# Shaping a minibinder for a halobacterial blue copper protein

A leucine juts from a surface loop of the target, a blue (type 1) copper domain-containing protein from Halobacteria, offering a hydrophobic foothold among polar and acidic neighbours. The starting design, a three-helix minibinder of 67 residues, lays its first helix against it.

Target sequence: MTRFTTNRRTFLKGAVATAGTAVVAGCNDDNGNGNGNGDDDGNGNGEAAIEPGTDIRFDGQTAGWEGLEPSEIEGEQNPTLVLEEGESYTIGWTEGDGSLHNIEIRDDGGDVVDDLQTDEVDDPGDDQILEFEASSEMAEYVCDPHETTMVGEIQVE

Starting binder: SAEARRRAAARAFNRAVYAAKRFIRQNPSRREFDAYMDRFDDSFDDFYTDEELYGLYNYLLRKYRAQ

Predicted structure:
Amino acid sequence: MTRFTTNRRTFLKGAVATAGTAVVAGCNDDNGNGNGNGDDDGNGNGEAAIEPGTDIRFDGQTAGWEGLEPSEIEGEQNPTLVLEEGESYTIGWTEGDGSLHNIEIRDDGGDVVDDLQTDEVDDPGDDQILEFEASSEMAEYVCDPHETTMVGEIQVE
Amino acid sequence: SAEARRRAAARAFNRAVYAAKRFIRQNPSRREFDAYMDRFDDSFDDFYTDEELYGLYNYLLRKYRAQ
Repeated sequence: MTRFTTNRRTFLKGAVATAGTAVVAGCNDDNGNGNGNGDDDGNGNGEAAIEPGTDIRFDGQTAGWEGLEPSEIEGEQNPTLVLEEGESYTIGWTEGDGSLHNIEIRDDGGDVVDDLQTDEVDDPGDDQILEFEASSEMAEYVCDPHETTMVGEIQVE
Repeated sequence: SAEARRRAAARAFNRAVYAAKRFIRQNPSRREFDAYMDRFDDSFDDFYTDEELYGLYNYLLRKYRAQ
């Protein structure tokens, strides 16, 4: 075991992915203050039903994806996106914090869906916008270098 | 200003990530990789939370294992 892993205060590895992301779906600890209060993972980060054909845009911050468009996600961190199967959307980031980021769509296994991924850049342009058709295998939108903090759930209905 | 400091930190971080990826391409042993990452972690405690750093460590470990 490396010092890097040990020095990360090993306990944080288990508590990473705060309540709002996919990791929390398996909440099994009952030591939460206020039993089930911040632990209702159905929407720790807010759910937003997104109209078909919508352009979804974020500000990419190492602490999390900050919603910019549409208005349903504006100002929300790592919002859960509820999409309609078979409908077309775009997703990407147009603002950042100067750190290297990308955006990619992953399935439940953590694999990229349909090559829906961008290169890592520190200043986003059109290359950071993905066009896609929503499919039921899509589970998350993620920044690869920051997958513990910049990850939101996709629910395809 | 605080914004200027954040941008300078981001540039320094990005350079460190590029250097780490260059080191990984040299195909180090796991022990060498772990030693490198220990030194890497010490550089960022002031700028990144433990959660952010863990994600970055996982990212670099994935890149190391994939080659």

Every structure and binding effect here is computed rather than measured. Substitutions are always in the binder.

## Mutant 1

R to T at position 30 accompanies Y to I at position 57. R30, in helix 2, has no lasting target contact, and Y57, in helix 3, grazes target R8. The pair is predicted to be very harmful. No reliable binding pose emerges, and the sparse original contacts do not explain why.

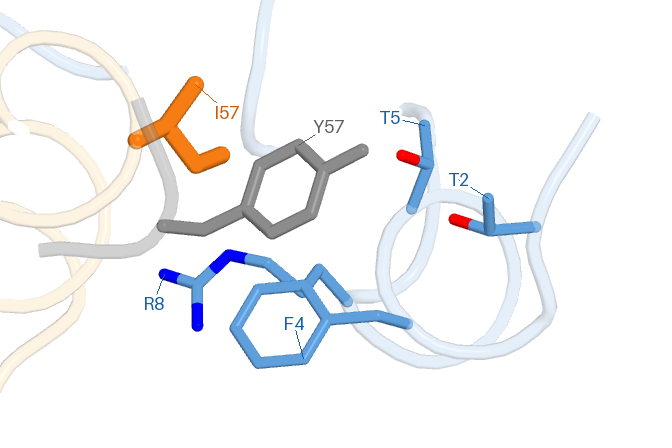
Y to I at position 57, overlaid on the earlier pose, with the old side chain gray, the new one orange and target T2, F4, T5 and R8 blue. Dashes in these pictures mark polar contacts in a single prediction; the description keeps to bonds found in a majority of the models.

## Mutant 2

D to M at position 38 replaces a helix 2 aspartate that only brushes target T2 and F4. Predicted binding is greatly reduced. The binder cannot be placed with confidence, which such light contacts would not suggest.

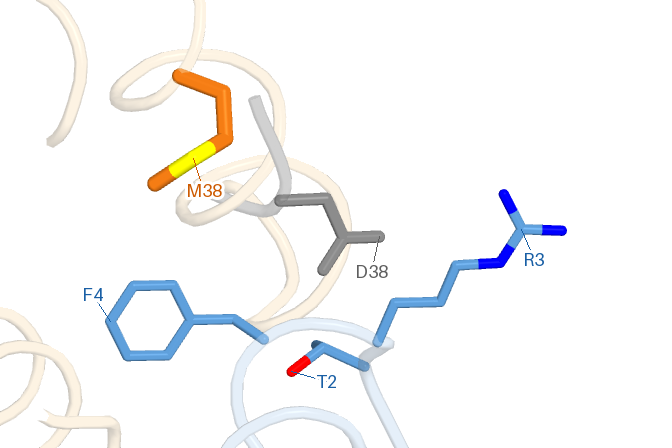
D to M at position 38, overlaid on the earlier pose near target T2, R3 and F4.

## Mutant 3

A to G at position 10 removes a helix 1 methyl group resting on target G98. The modelled interface deteriorates sharply, leaving no dependable pose. Glycine probably costs both close packing and helix stability.

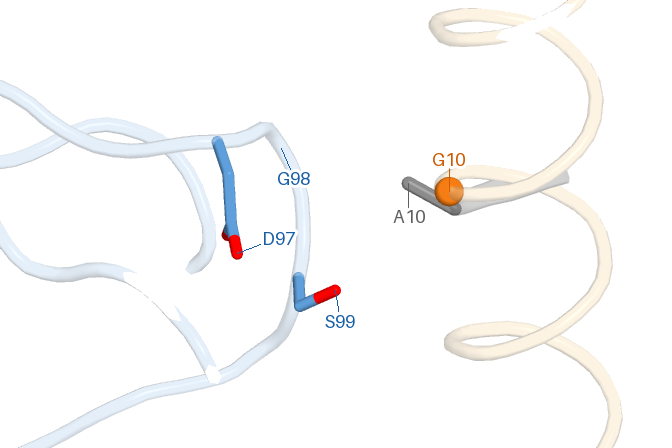
A to G at position 10, overlaid on the earlier pose near target D97, G98 and S99.

## Mutant 4

D to N at position 34 comes with E to K at position 52. D34, in helix 2, has no steady partner, while E52, in helix 3, hydrogen-bonds to target T62. Predicted binding is much reduced, and the pose becomes uncertain. The charge reversal is a plausible cause, but is not tested alone.

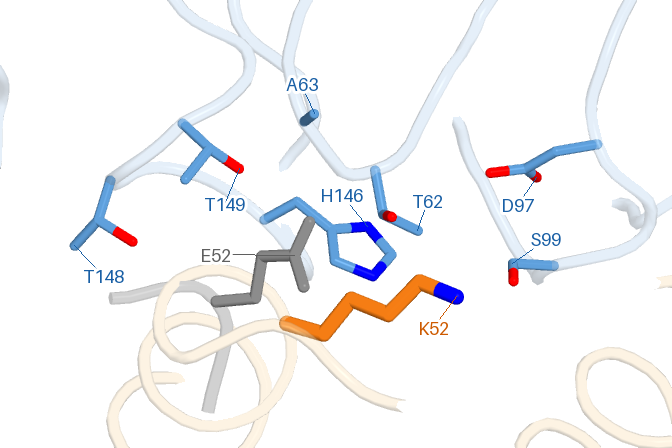
E to K at position 52, overlaid on the earlier pose near target T62, A63, T148 and T149.

## Mutant 5

G to S at position 55 adds a side chain where the helix 3 backbone hydrogen-bonds to target T148. This is predicted to be harmful. The binder shifts, S55 meets target G98, and binder E51 and E52 lose their bonds to target T148 and T62. The original fit may leave room only for glycine.

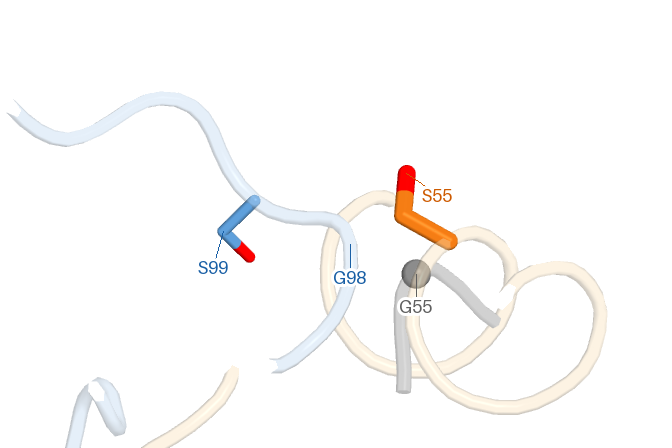
G to S at position 55 near target G98 and S99, with the old binder overlaid on the new pose.

## Mutant 6

L to T at position 56 changes a helix 3 leucine that skims target P145. The modelled interface improves, and this mutant replaces the starting binder as the best design so far.

In a shifted pose, T56 hydrogen-bonds to the P145 backbone through both its own backbone and its side chain, suggesting that a small polar residue suits this loop. Binder R7 now reaches target G96 and D97, although binder V17 leaves target L100 and binder E52 loses its bond to target T62.

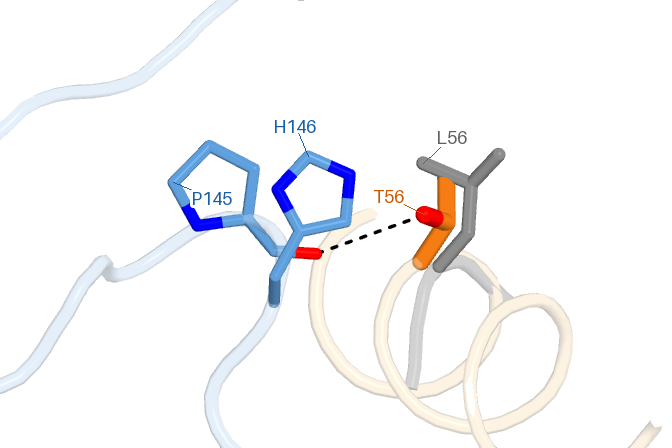
L to T at position 56 beside target P145 and H146.

## Mutant 7

R to H at position 7 is paired with E to L at position 52. R7 hydrogen-bonds to the backbone of target G96 and lies against D97; E52 rests on target T62 and bonds to the A63 backbone. Predicted binding is severely reduced, with no credible pose. Histidine lacks arginine's reach and leucine's side chain cannot hydrogen-bond, so either could contribute.

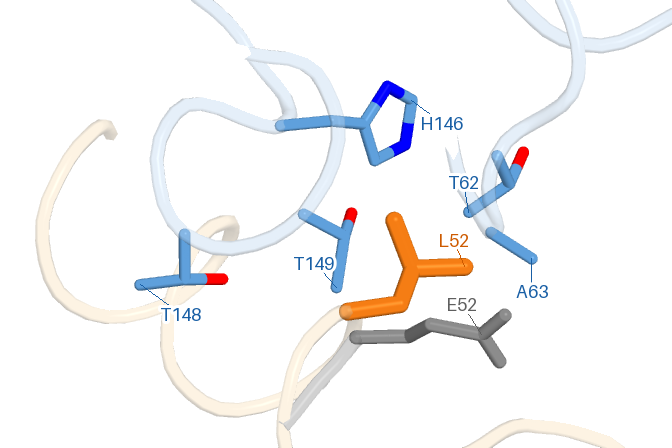
E to L at position 52, overlaid on the earlier pose near target T62, A63, H146, T148 and T149.

## Mutant 8

Y to F at position 18 joins D to F at position 38. Y18 leans on target L100, and D38 now hydrogen-bonds to target T2 and T5. The modelled interface deteriorates greatly. The binder docks differently, with F18 grazing target N43 and F38 against target R9 and K13. Losing polar groups at either position may undo the earlier arrangement.

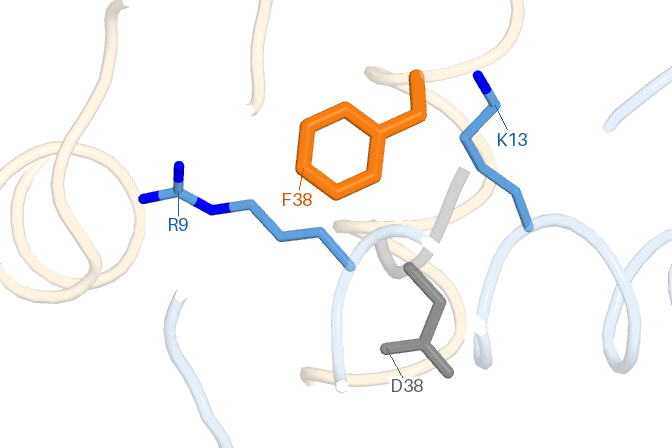
D to F at position 38 near target R9 and K13, with the old binder overlaid on the new pose.

## Mutant 9

D to Y at position 42 replaces a helix 2 aspartate salt-bridged to target R3. The substitution is predicted to be very harmful. No convincing pose remains, perhaps because bulky, neutral tyrosine cannot supply the charge pairing.

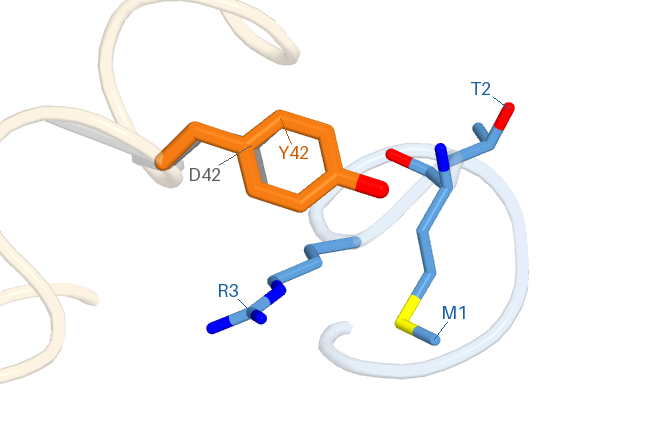
D to Y at position 42, overlaid on the earlier pose near target M1, T2 and R3.

## Mutant 10

D to G at position 38 removes the side chain bonded to target T2 and T5. Predicted binding is sharply reduced. The pose slips: G38 brushes target L12, binder R7 leaves target G96 and D97, and binder D41 leaves target F4. Since helix-friendly methionine also fares poorly here, the aspartate itself seems to matter.

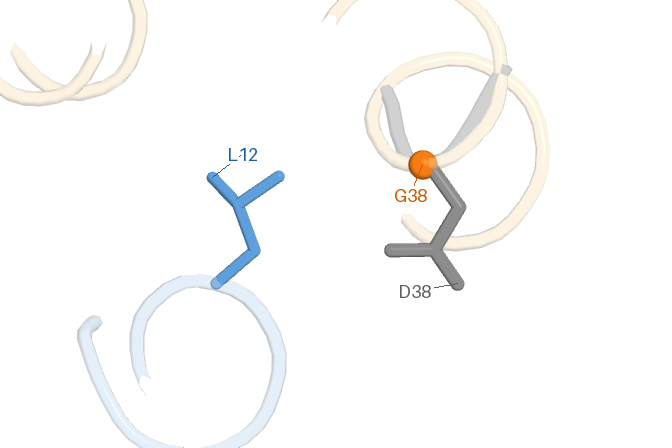
D to G at position 38 near target L12, with the old binder overlaid on the new pose.

## Mutant 11

N to H at position 14 alters a helix 1 asparagine that hydrogen-bonds to the backbone of target G98 and L100. The modelled interface deteriorates severely, and placement becomes unreliable. A compact amide can donate and accept bonds along a backbone, in a geometry that histidine's ring probably cannot copy.

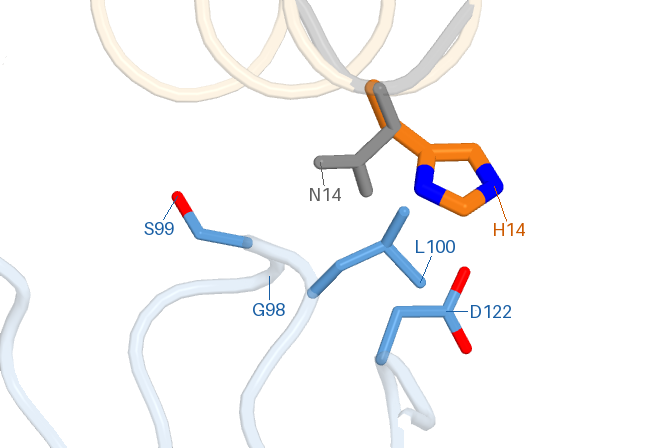
N to H at position 14, overlaid on the earlier pose near target G98, S99, L100 and D122.

## Mutant 12

D to L at position 42 accompanies Y to L at position 57. D42 pairs with target R3, and Y57 now lies against target F4 and R9. Together they are predicted to be very harmful. No trustworthy pose appears; the lost charge, the lost ring or both may be responsible.

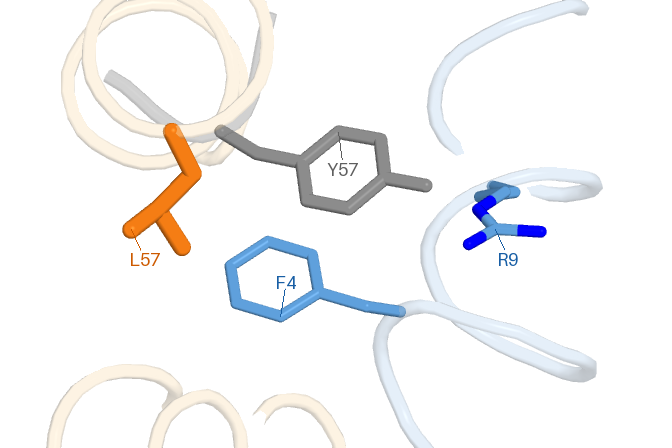
Y to L at position 57, overlaid on the earlier pose near target F4 and R9.

## Mutant 13

R to Y at position 7 comes with Y to I at position 57. R7 engages target G96 and D97, while Y57 contacts target F4 and R9. Predicted binding is greatly reduced, with no clear pose. Separate contact patches change at once, so their effects cannot be untangled.

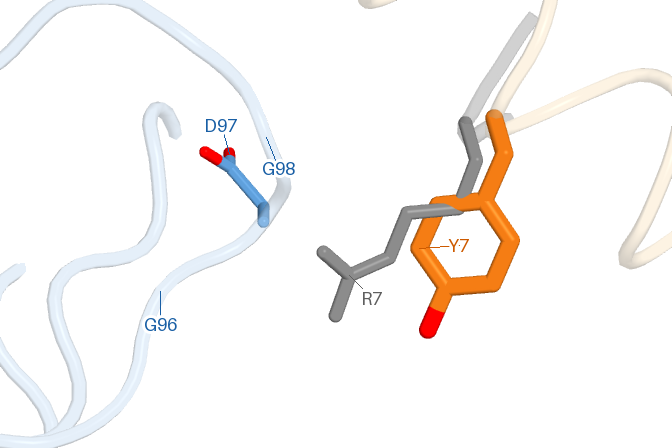
R to Y at position 7, overlaid on the earlier pose near target G96, D97 and G98.

## Mutant 14

F to Y at position 13 is paired with Y to Q at position 54. F13, in helix 1, grazes target H146, and Y54, in helix 3, rests on target L12. Predicted binding is greatly improved, and both substitutions join T56 in the best design so far.

Y13 settles against target S99 and H146 and hydrogen-bonds to the histidine, while Q54 touches target L12 and T148. Binder V17 regains target L100, binder Y48 bonds to target S99, and binder E52 meets target T149, though binder D41 leaves target F4. The new hydroxyl offers an attractive explanation, but neither substitution is tested alone.

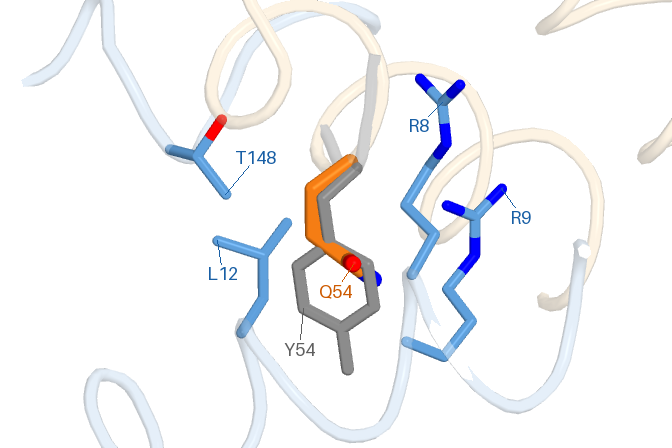
Y to Q at position 54 beside target R8, R9, L12 and T148.

## Mutant 15

T to V at position 56 swaps the hydroxyl bonded to the backbone of target P145 for a methyl group. The modelled interface deteriorates sharply. The binder adopts another pose, with V56 against target A63. Valine matches threonine's shape but, like leucine, lacks its hydroxyl, which suggests that this hydrogen bond matters.

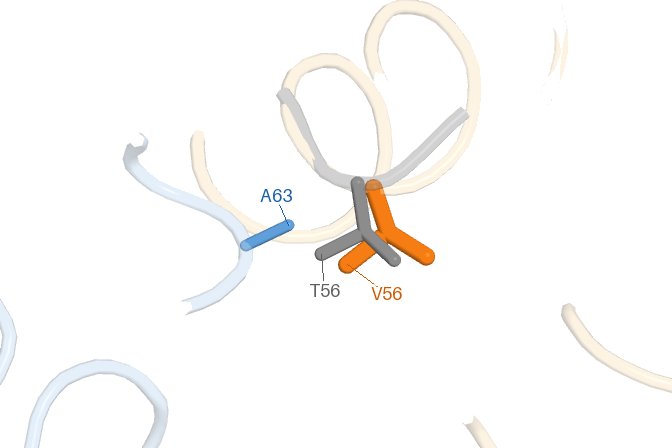
T to V at position 56 near target A63, with the old binder overlaid on the new pose.

## Mutant 16

D to R at position 38 joins Y to F at position 48. D38 now only skims target T5, while loop residue Y48 rests on target T62 and hydrogen-bonds to S99. The combination is predicted to be very harmful.

In a shifted pose, R38 finds no steady partner and F48 moves to target T148 and T149. Binder V17 and Y18 leave target L100, and the binder's T56 side chain releases target P145. Either the reversed charge or the missing hydroxyl could cause the slide.

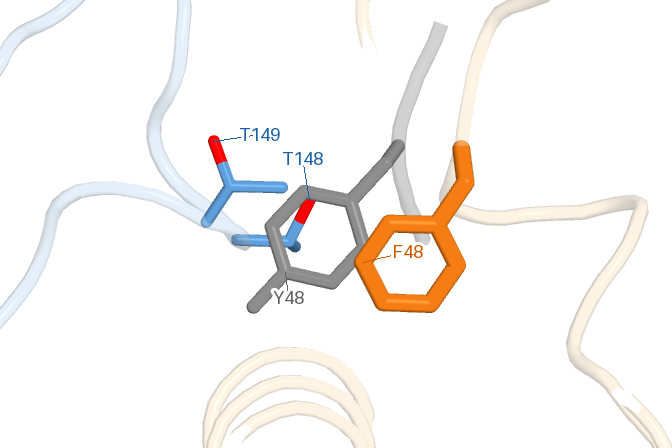
Y to F at position 48 near target T148 and T149, with the old binder overlaid on the new pose.

## Mutant 17

N to I at position 14 accompanies D to Q at position 41. N14 bonds to the backbone of target G98 and L100, and D41, in helix 2, forms salt bridges with target R8 and R9. Predicted binding is severely reduced, and no reliable pose survives. Isoleucine lacks the amide and glutamine the charge, so both may contribute.

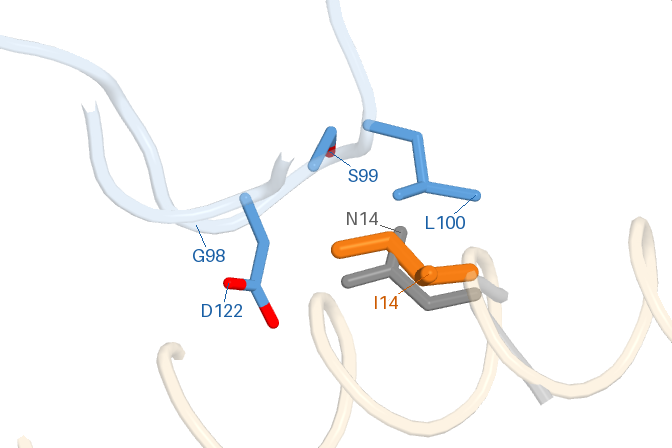
N to I at position 14, overlaid on the earlier pose near target G98, S99, L100 and D122.

## What this target wants

The best design overall is mutant 14, carrying F to Y at position 13, Y to Q at position 54 and L to T at position 56. Its interface is modelled with confidence, and predicted binding is greatly improved over the start.

Final binder: SAEARRRAAARAYNRAVYAAKRFIRQNPSRREFDAYMDRFDDSFDDFYTDEELQGTYNYLLRKYRAQ

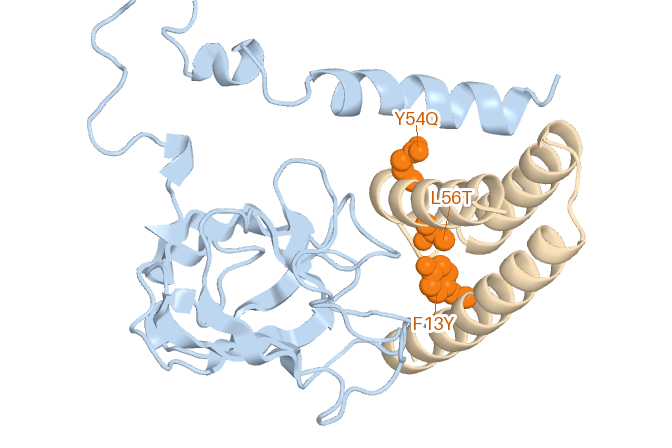
The final complex, with the target pale blue, the binder pale orange and side chains that differ from the start as orange spheres.

The predictions favor polar groups fitted closely to the target's loops. On binder helix 1, that means arginine at 7, alanine at 10 and asparagine at 14 along target G96 to L100, with binder V17 and Y18 covering the leucine. On helix 3, they favor glycine at 55 beside target T148 and threonine at 56 against the backbone of target P145. Tyrosine at 13 and glutamine at 54 are favored as a pair.

On helix 2, the predictions favor aspartates at 38 and 42, toward the target's basic N-terminal segment. Binder D41, Y48, E52 and Y57 also look worth keeping, although they change only in double mutants. Binder K21, Y59 and R62 meet the acidic patch of target E120, D144 and E147, but are never varied.

The predictions disfavor adding bulk at 55, placing glycine at 10 or 38, and trading hydrogen-bonding or charged side chains for hydrophobic ones.